The target was UPF0102 protein CD630_12710.

Target sequence: MNNKEKGDFGEKVAVNYLLSKGAKILEKNYRLKIGEIDIIAKMEDEIIFVEVKSRSNIKFGYPCESVSFKKRKKIIGVASYYIIKNNLNNTPIRFDVIEVYLLEKRINHIMNAF

Starting minibinder sequence: MRRRRRRELIVTVSSDGDGLKKRIRIENDDGSYLRIVYSRRREIFHVKYRDEEKEVRSEEELARFIEENL

Backbone model:
Amino acid sequence: MNNKEKGDFGEKVAVNYLLSKGAKILEKNYRLKIGEIDIIAKMEDEIIFVEVKSRSNIKFGYPCESVSFKKRKKIIGVASYYIIKNNLNNTPIRFDVIEVYLLEKRINHIMNAF
Amino acid sequence: MRRRRRRELIVTVSSDGDGLKKRIRIENDDGSYLRIVYSRRREIFHVKYRDEEKEVRSEEELARFIEENL
Repeated sequence: MNNKEKGDFGEKVAVNYLLSKGAKILEKNYRLKIGEIDIIAKMEDEIIFVEVKSRSNIKFGYPCESVSFKKRKKIIGVASYYIIKNNLNNTPIRFDVIEVYLLEKRINHIMNAF
Repeated sequence: MRRRRRRELIVTVSSDGDGLKKRIRIENDDGSYLRIVYSRRREIFHVKYRDEEKEVRSEEELARFIEENL
């Protein structure tokens, strides 16, 4: 499975996970010219901007590398535009990371990751 | 001397009481912040960070301003 296939599958897994937790999926692969957000969802009256990290193997047990500062700026920029254009007045927001471990078939959902 | 490699950004969203303007504040770990004010009437984003200030109309320019200045 190449990196694109791992990413696409990981995002499908993350979507299904969020649905199982009662989330409503608002957008998948929301793209602007300068960045994208993997999943935008609503859960318990919050809007959640989700970055999905797919991994083949957790056995090498690295500490979760945070989303890079450059990537966080891109995500925040895209999210800011989304919030404004969709009139999400006074709606709480948060940024989450979902790590998908493909071989172990596990998910690590890191809420308020940044 | 503390480590300064890891930077945090805090995002705060608010609206003026009549909903005509929306504000987003993105705060850096040094206390500086980027301010976005969107005017629904004018359909313009007013963006400011330190000495940089301008009006932008497109999603691309908004996100680029954020990326380049934070």

Every structure and every effect on binding described here is a computed estimate, and none was measured.

## Variant 1: I24→L, Y38→R and E59→K

Swapping I24→L in the binder's second strand, Y38→R in its third and E59→K in its helix gave a poorer predicted binder than the starting design. Neither sequence could be placed reliably on the target, so there were no contacts to compare, and no single swap could be blamed. The starting design remained the incumbent.

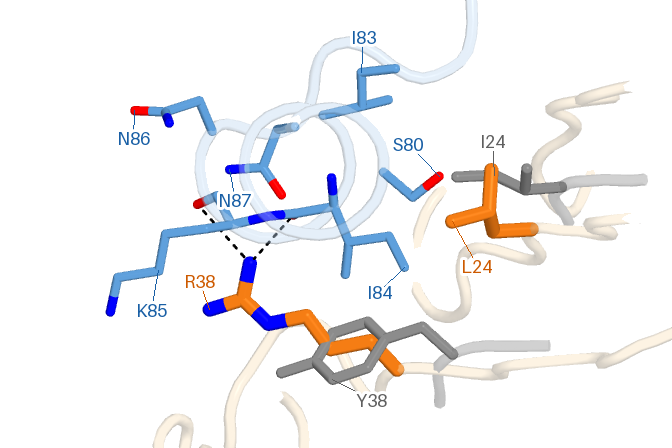
I24→L and Y38→R near the target's S80, I83, I84 and N87, with old side chains in gray, new ones in orange and target residues in blue. Dashes in these pictures mark polar contacts in a single prediction; the description keeps to bonds found in a majority of the models.

## Variant 2: R64→Y

R64→Y, in the binder's helix, was predicted to be harmless, though no help either. With an aromatic ring in place of the positive charge, the binding mode was as uncertain as before, and the swap was not kept.

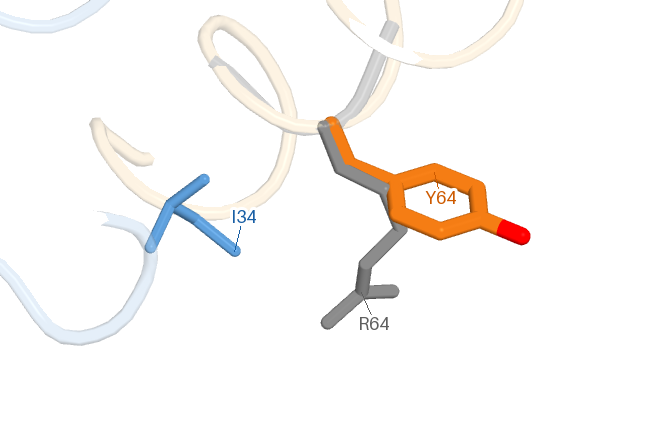
R64→Y shown with the target's I34.

## Variant 3: E8→W

Replacing an acid in the binder's N-terminal loop, E8→W, was predicted to be harmful. Tryptophan offers a broad surface for burial, but the binder still found no convincing place to sit, and the reason for the decline was unclear.

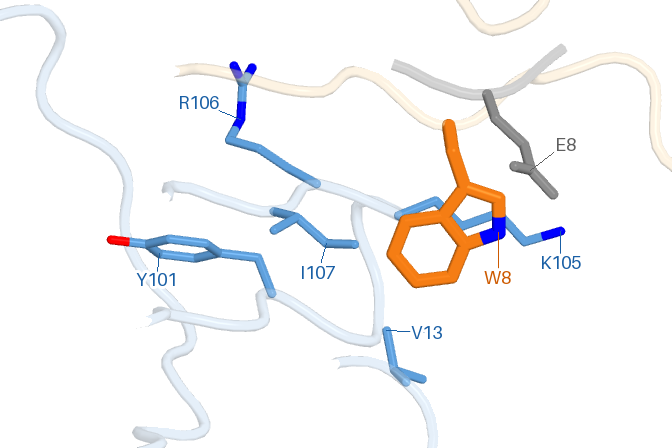
E8→W near the target's Y101, K105, R106 and I107, with the old binder laid onto the new pose.

## Variant 4: V13→A

V13→A, in the first strand, produced a better predicted binder. For the first time the complex had a well-defined arrangement, with A13 resting against the target's N89. Nearby, the binder's V11 met the target's I76, I93 and F95, while its I24 lay on a target helix at S80, I83 and I84.

A methyl group adds little contact of its own, so the likelier benefit was that removing valine's branches let the strand approach the target. This variant became the incumbent.

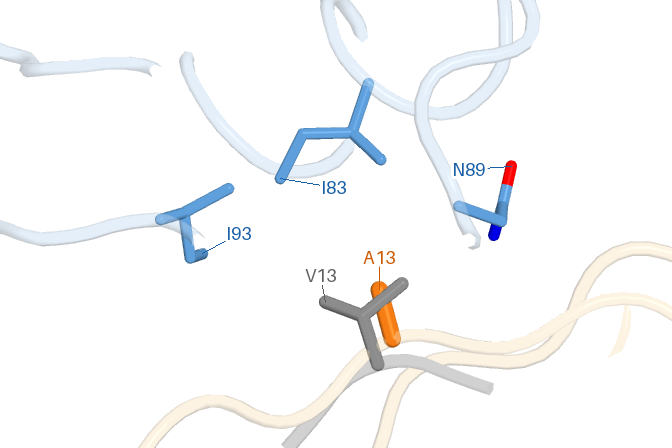
V13→A beside the target's I83, N89 and I93.

## Variant 5: I24→L

Tried by itself, I24→L was predicted to be harmful. The isoleucine had covered the target's S80, I83 and I84, and with leucine the pose became uncertain again. The two side chains are equally large and differ in where they branch, and the contacts did not reveal why that mattered in this background. I24 stayed.

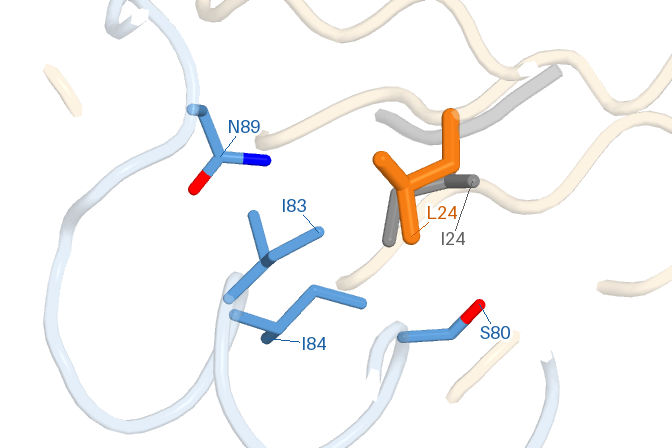
I24→L with the target's S80, I83, I84 and N89.

## Variant 6: V11→T

V11→T made a far poorer predicted binder. In the first strand, valine had nestled among the target's I76, I93 and F95, whereas the threonine variant had no dependable pose. Threonine keeps nearly the same shape but trades a methyl for a hydroxyl, which suggested that this greasy patch could not repay the cost of burying a polar group.

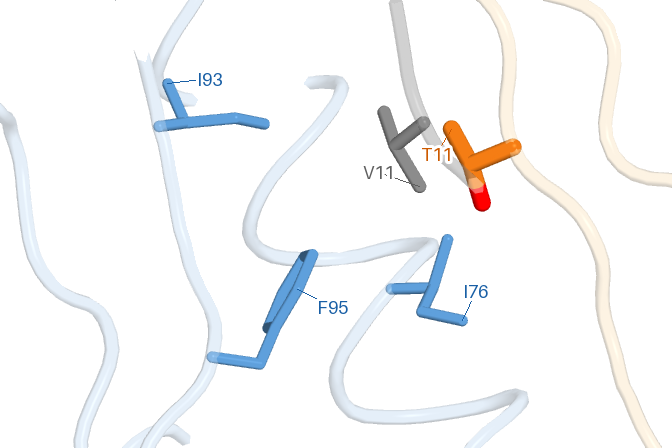
V11→T among the target's I76, I93 and F95.

## Variant 7: V11→F

A larger residue at the same position, V11→F, was predicted to be harmful. Valine's fit against the target's I76, I93 and F95 again gave way to an ill-defined complex. Phenylalanine is amply hydrophobic, so the ring was probably too bulky or the wrong shape for the space. The incumbent kept V11.

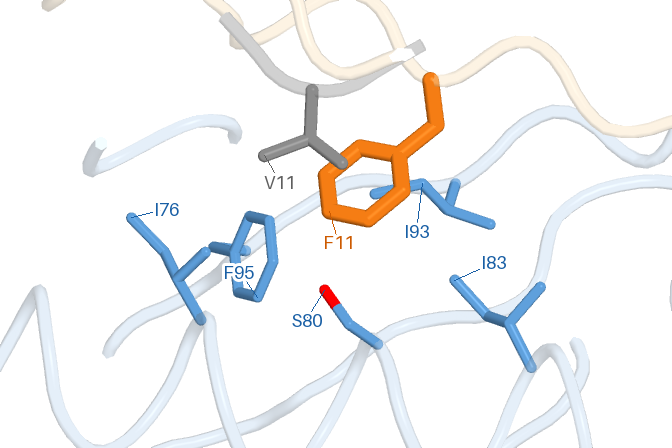
V11→F with the target's I76, S80, I83, I93 and F95.

## Variant 8: A63→V

A63→V, in the binder's helix, was predicted to be helpful. Alanine had touched only I34 in a target loop, but valine also reached K74 and G77 on the target's helix. One turn along, the binder's E67 gained a salt bridge to K74.

Glycine leaves a hollow on a helix surface, and the larger side chain plausibly filled the one at G77. The swap joined A13 in the new incumbent.

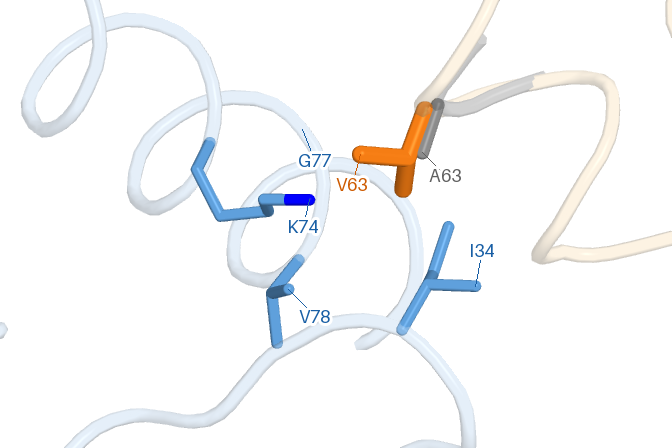
A63→V facing the target's I34, K74, G77 and V78.

## Variant 9: R3→K, V11→K and I24→T

The combination of R3→K, V11→K and I24→T yielded a much poorer predicted binder, which could no longer be positioned with confidence. R3, in the N-terminal loop, had made no lasting contact. V11 had engaged the target's I76, I93 and F95, and I24 its S80, I83 and I84.

Putting a charge and a hydroxyl onto those largely nonpolar surfaces was the likely trouble, although the effects could not be separated. All three swaps were dropped.

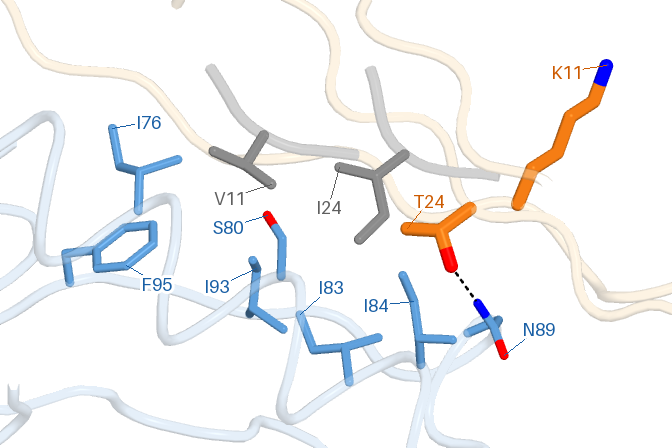
I24→T and V11→K with the target's I76, S80, I83, I84, I93 and F95.

## Variant 10: L9→V

Shortening a side chain just before the first strand, L9→V, gave a better predicted binder. Leucine had lain against the target's F69 and I76, while valine kept I76 and met F95 instead. The binder's terminal L70 also came onto I76, though A13 lost its packing against the target's N89, and E67 its backbone hydrogen bond to the target's K73.

With contacts both gained and lost, the cause was not obvious, but a compact residue may have let the binder settle more closely around I76. V9 was carried forward.

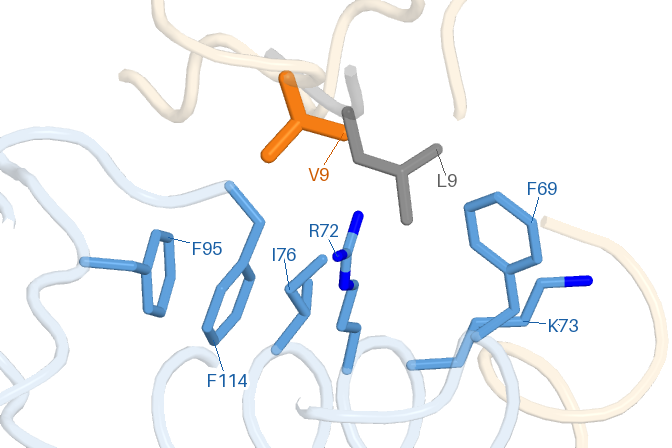
L9→V near the target's F69, I76 and F95.

## Variant 11: E59→P

E59→P left predicted binding essentially unchanged. Glutamate had leaned on the target's L32 and Y81, and proline retained only Y81. Proline is often tolerated near the start of a helix, where this residue sat, and the L32 contact apparently mattered little. With nothing gained, the incumbent stood.

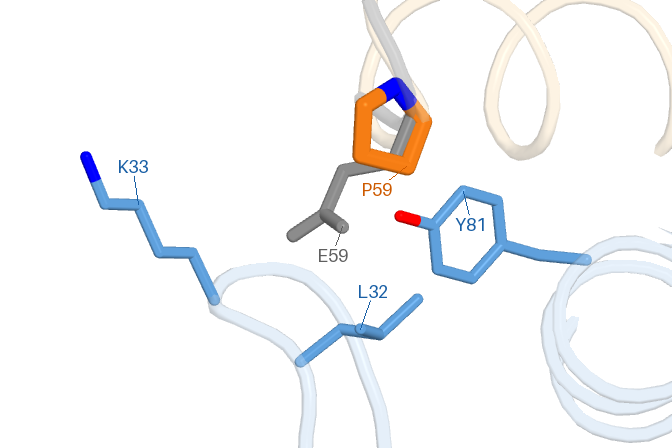
E59→P beside the target's L32, K33 and Y81.

## Variant 12: K22→I

In the second strand, K22→I was predicted to be harmful. Lysine had run along the target's I84 and N87 and hydrogen-bonded to N87, whereas isoleucine held only I84. The whole pose shifted: the binder's R7 picked up the target's I76, V9 left I76 and F95 for I93, and V11 exchanged F95 for I83.

This asparagine-rich target loop seemed to need a hydrogen-bonding partner, which isoleucine could not supply. The swap was discarded.

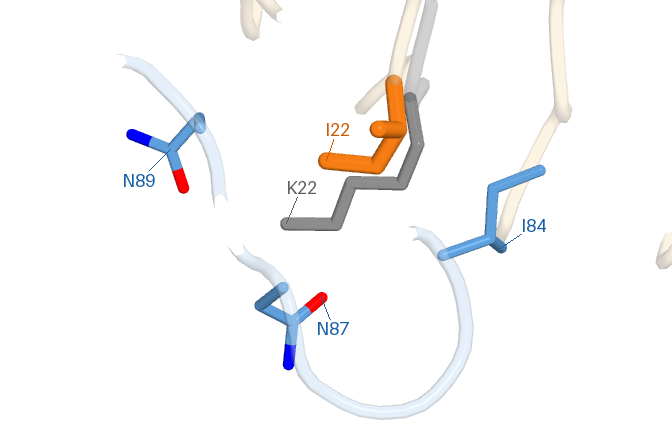
K22→I with the target's I84, N87 and N89.

## Variant 13: S15→R

With S15→R, in the first strand, the design became a far poorer predicted binder. Serine had formed a hydrogen bond with the target's N89, and arginine left the complex without a trustworthy pose. A long, charged side chain presumably could not be accommodated so close to that loop, and S15 was retained.

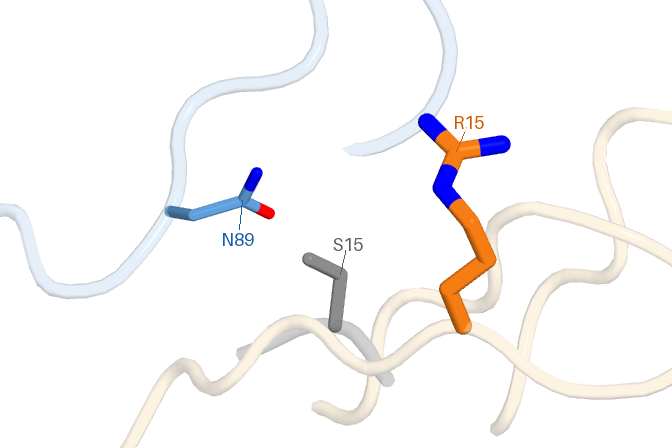
S15→R beside the target's N89, with the variant laid onto the earlier design's pose.

## Variant 14: V11→Y

V11→Y resulted in a poorer predicted binder. In this incumbent, valine sat on the target's I93 and F95. Tyrosine kept I93, reached I83 and hydrogen-bonded to S80, but gave up F95. The binder's V9 lost F95 too, and S15 lost its bond to the target's N89, while E67 gained packing against the target's K73.

As with phenylalanine, the ring seemed too large, and a new hydrogen bond evidently did not make up for the disturbance along the strand. Valine stayed.

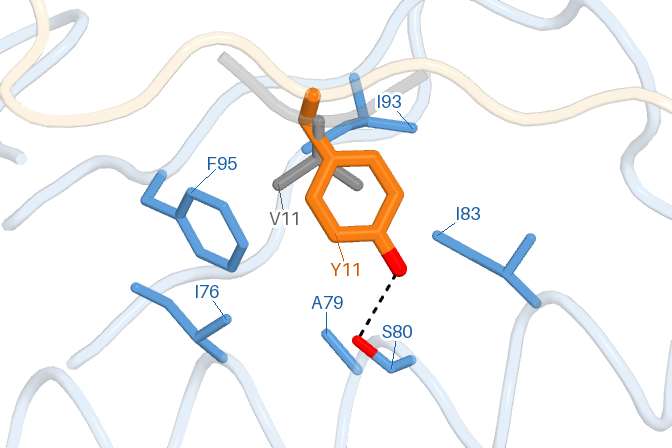
V11→Y amid the target's S80, I83, I93 and F95.

## Variant 15: E8→Q, K22→Q and I24→L

Together, E8→Q, K22→Q and I24→L were predicted to be helpful. At binder position 8, a salt bridge to the target's R72 was replaced by a hydrogen bond to the backbone of N112, with packing on F114 preserved. Q22 left lysine's partners, I84 and N87, to lie against N89 and hydrogen-bond to it and to the backbone of L88. L24 covered the same S80, I83 and I84 as isoleucine had.

The binder's R40 now formed hydrogen bonds with N87 and the backbone of I84, and S15's link to N89 became a backbone hydrogen bond. A richer polar network around this target loop may have explained the gain, but no swap could be credited individually, and I24→L alone had been predicted to be harmful in an earlier background. All three entered the incumbent.

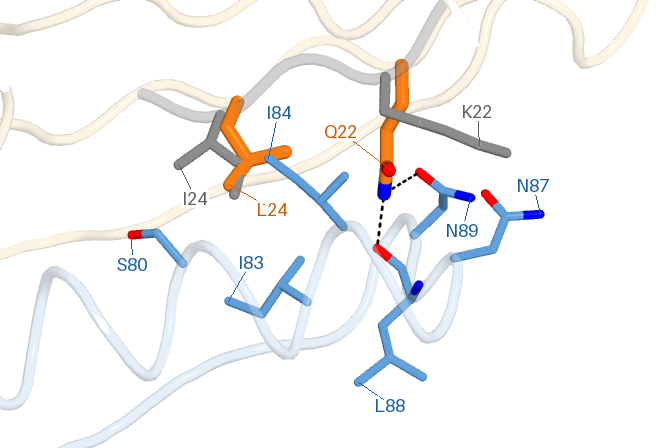
K22→Q and I24→L with the target's S80, I83, I84, N87, L88 and N89.

## Variant 16: V11→A

Trimming the first strand's valine, V11→A, was predicted to be very harmful. Valine had spanned the target's I93 and F95, but alanine reached only I93. The binder's Q22 also lost its hold on the target's N89, and I26 came away from I76, with I36 gaining contact with the target's I84.

Alanine probably left the hydrophobic patch underfilled, loosening the neighboring contacts as well. The incumbent was unchanged.

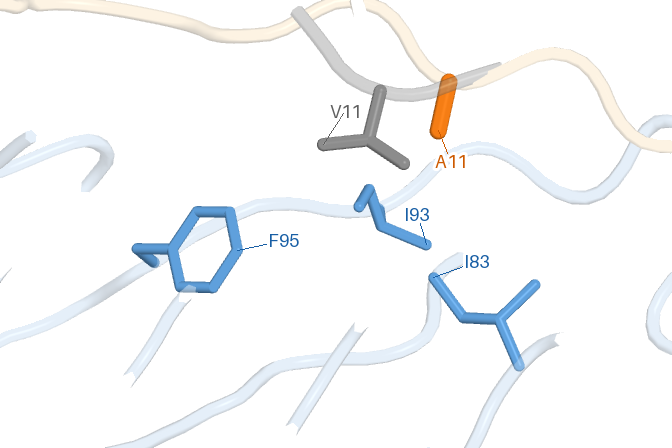
V11→A with the target's I83, I93 and F95.

## The resulting design

Variant 15 was the best overall, carrying E8→Q, L9→V, V13→A, K22→Q, I24→L and A63→V. It was a far better predicted binder than the starting design and had a confidently modelled interface.

Final sequence: MRRRRRRQVIVTASSDGDGLKQRLRIENDDGSYLRIVYSRRREIFHVKYRDEEKEVRSEEELVRFIEENL

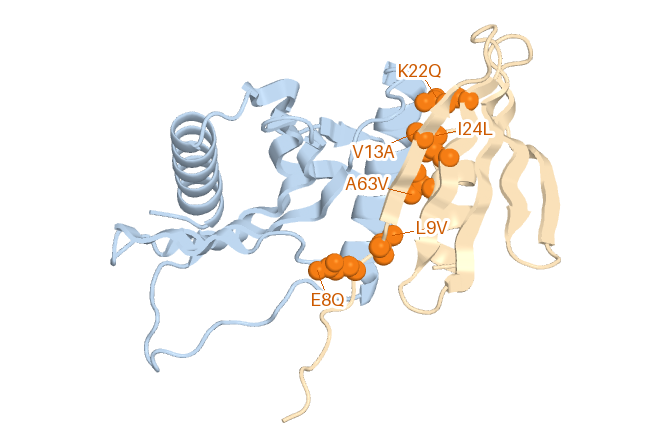
The whole final complex, with the target in pale blue, the binder in pale orange and the side chains that differ from the start as orange spheres.

## What this target wants from a binder

The predictions favored a closely fitted hydrophobic center. Binder position 11, over the target's I93 and F95, did best with valine, and smaller, polar and aromatic replacements all fared worse. Beside it, valine was preferred to leucine at position 9, against the target's I76. Position 24 held a branched aliphatic residue over the target's S80, I83 and I84, with the choice of isoleucine or leucine apparently depending on context.

Along the target's loop from N87 to N90, the predictions favored small residues on the binder's first strand and polar ones nearby. A13 made a backbone-to-backbone hydrogen bond with N90, S15 and Q22 bonded to N89, and R40 bonded to N87. At the other end of that strand, Q8 met the target's N112 and F114.

The remaining contacts were mostly with the target's helix. The binder's V63, preferred to alanine, covered the target's G77 and I34, and E67 paired with the target's K74. The binder's I26, Y38, F45, L62, I66 and L70 extended the packing across I76, G77, Y81 and I84, though none was tested alone. The single swaps tried at positions 59 and 64 made little difference.

Above all, the predictions argued against polarity or a change of size at binder position 11, added bulk at 13 or 15, and a purely hydrophobic side chain at 22.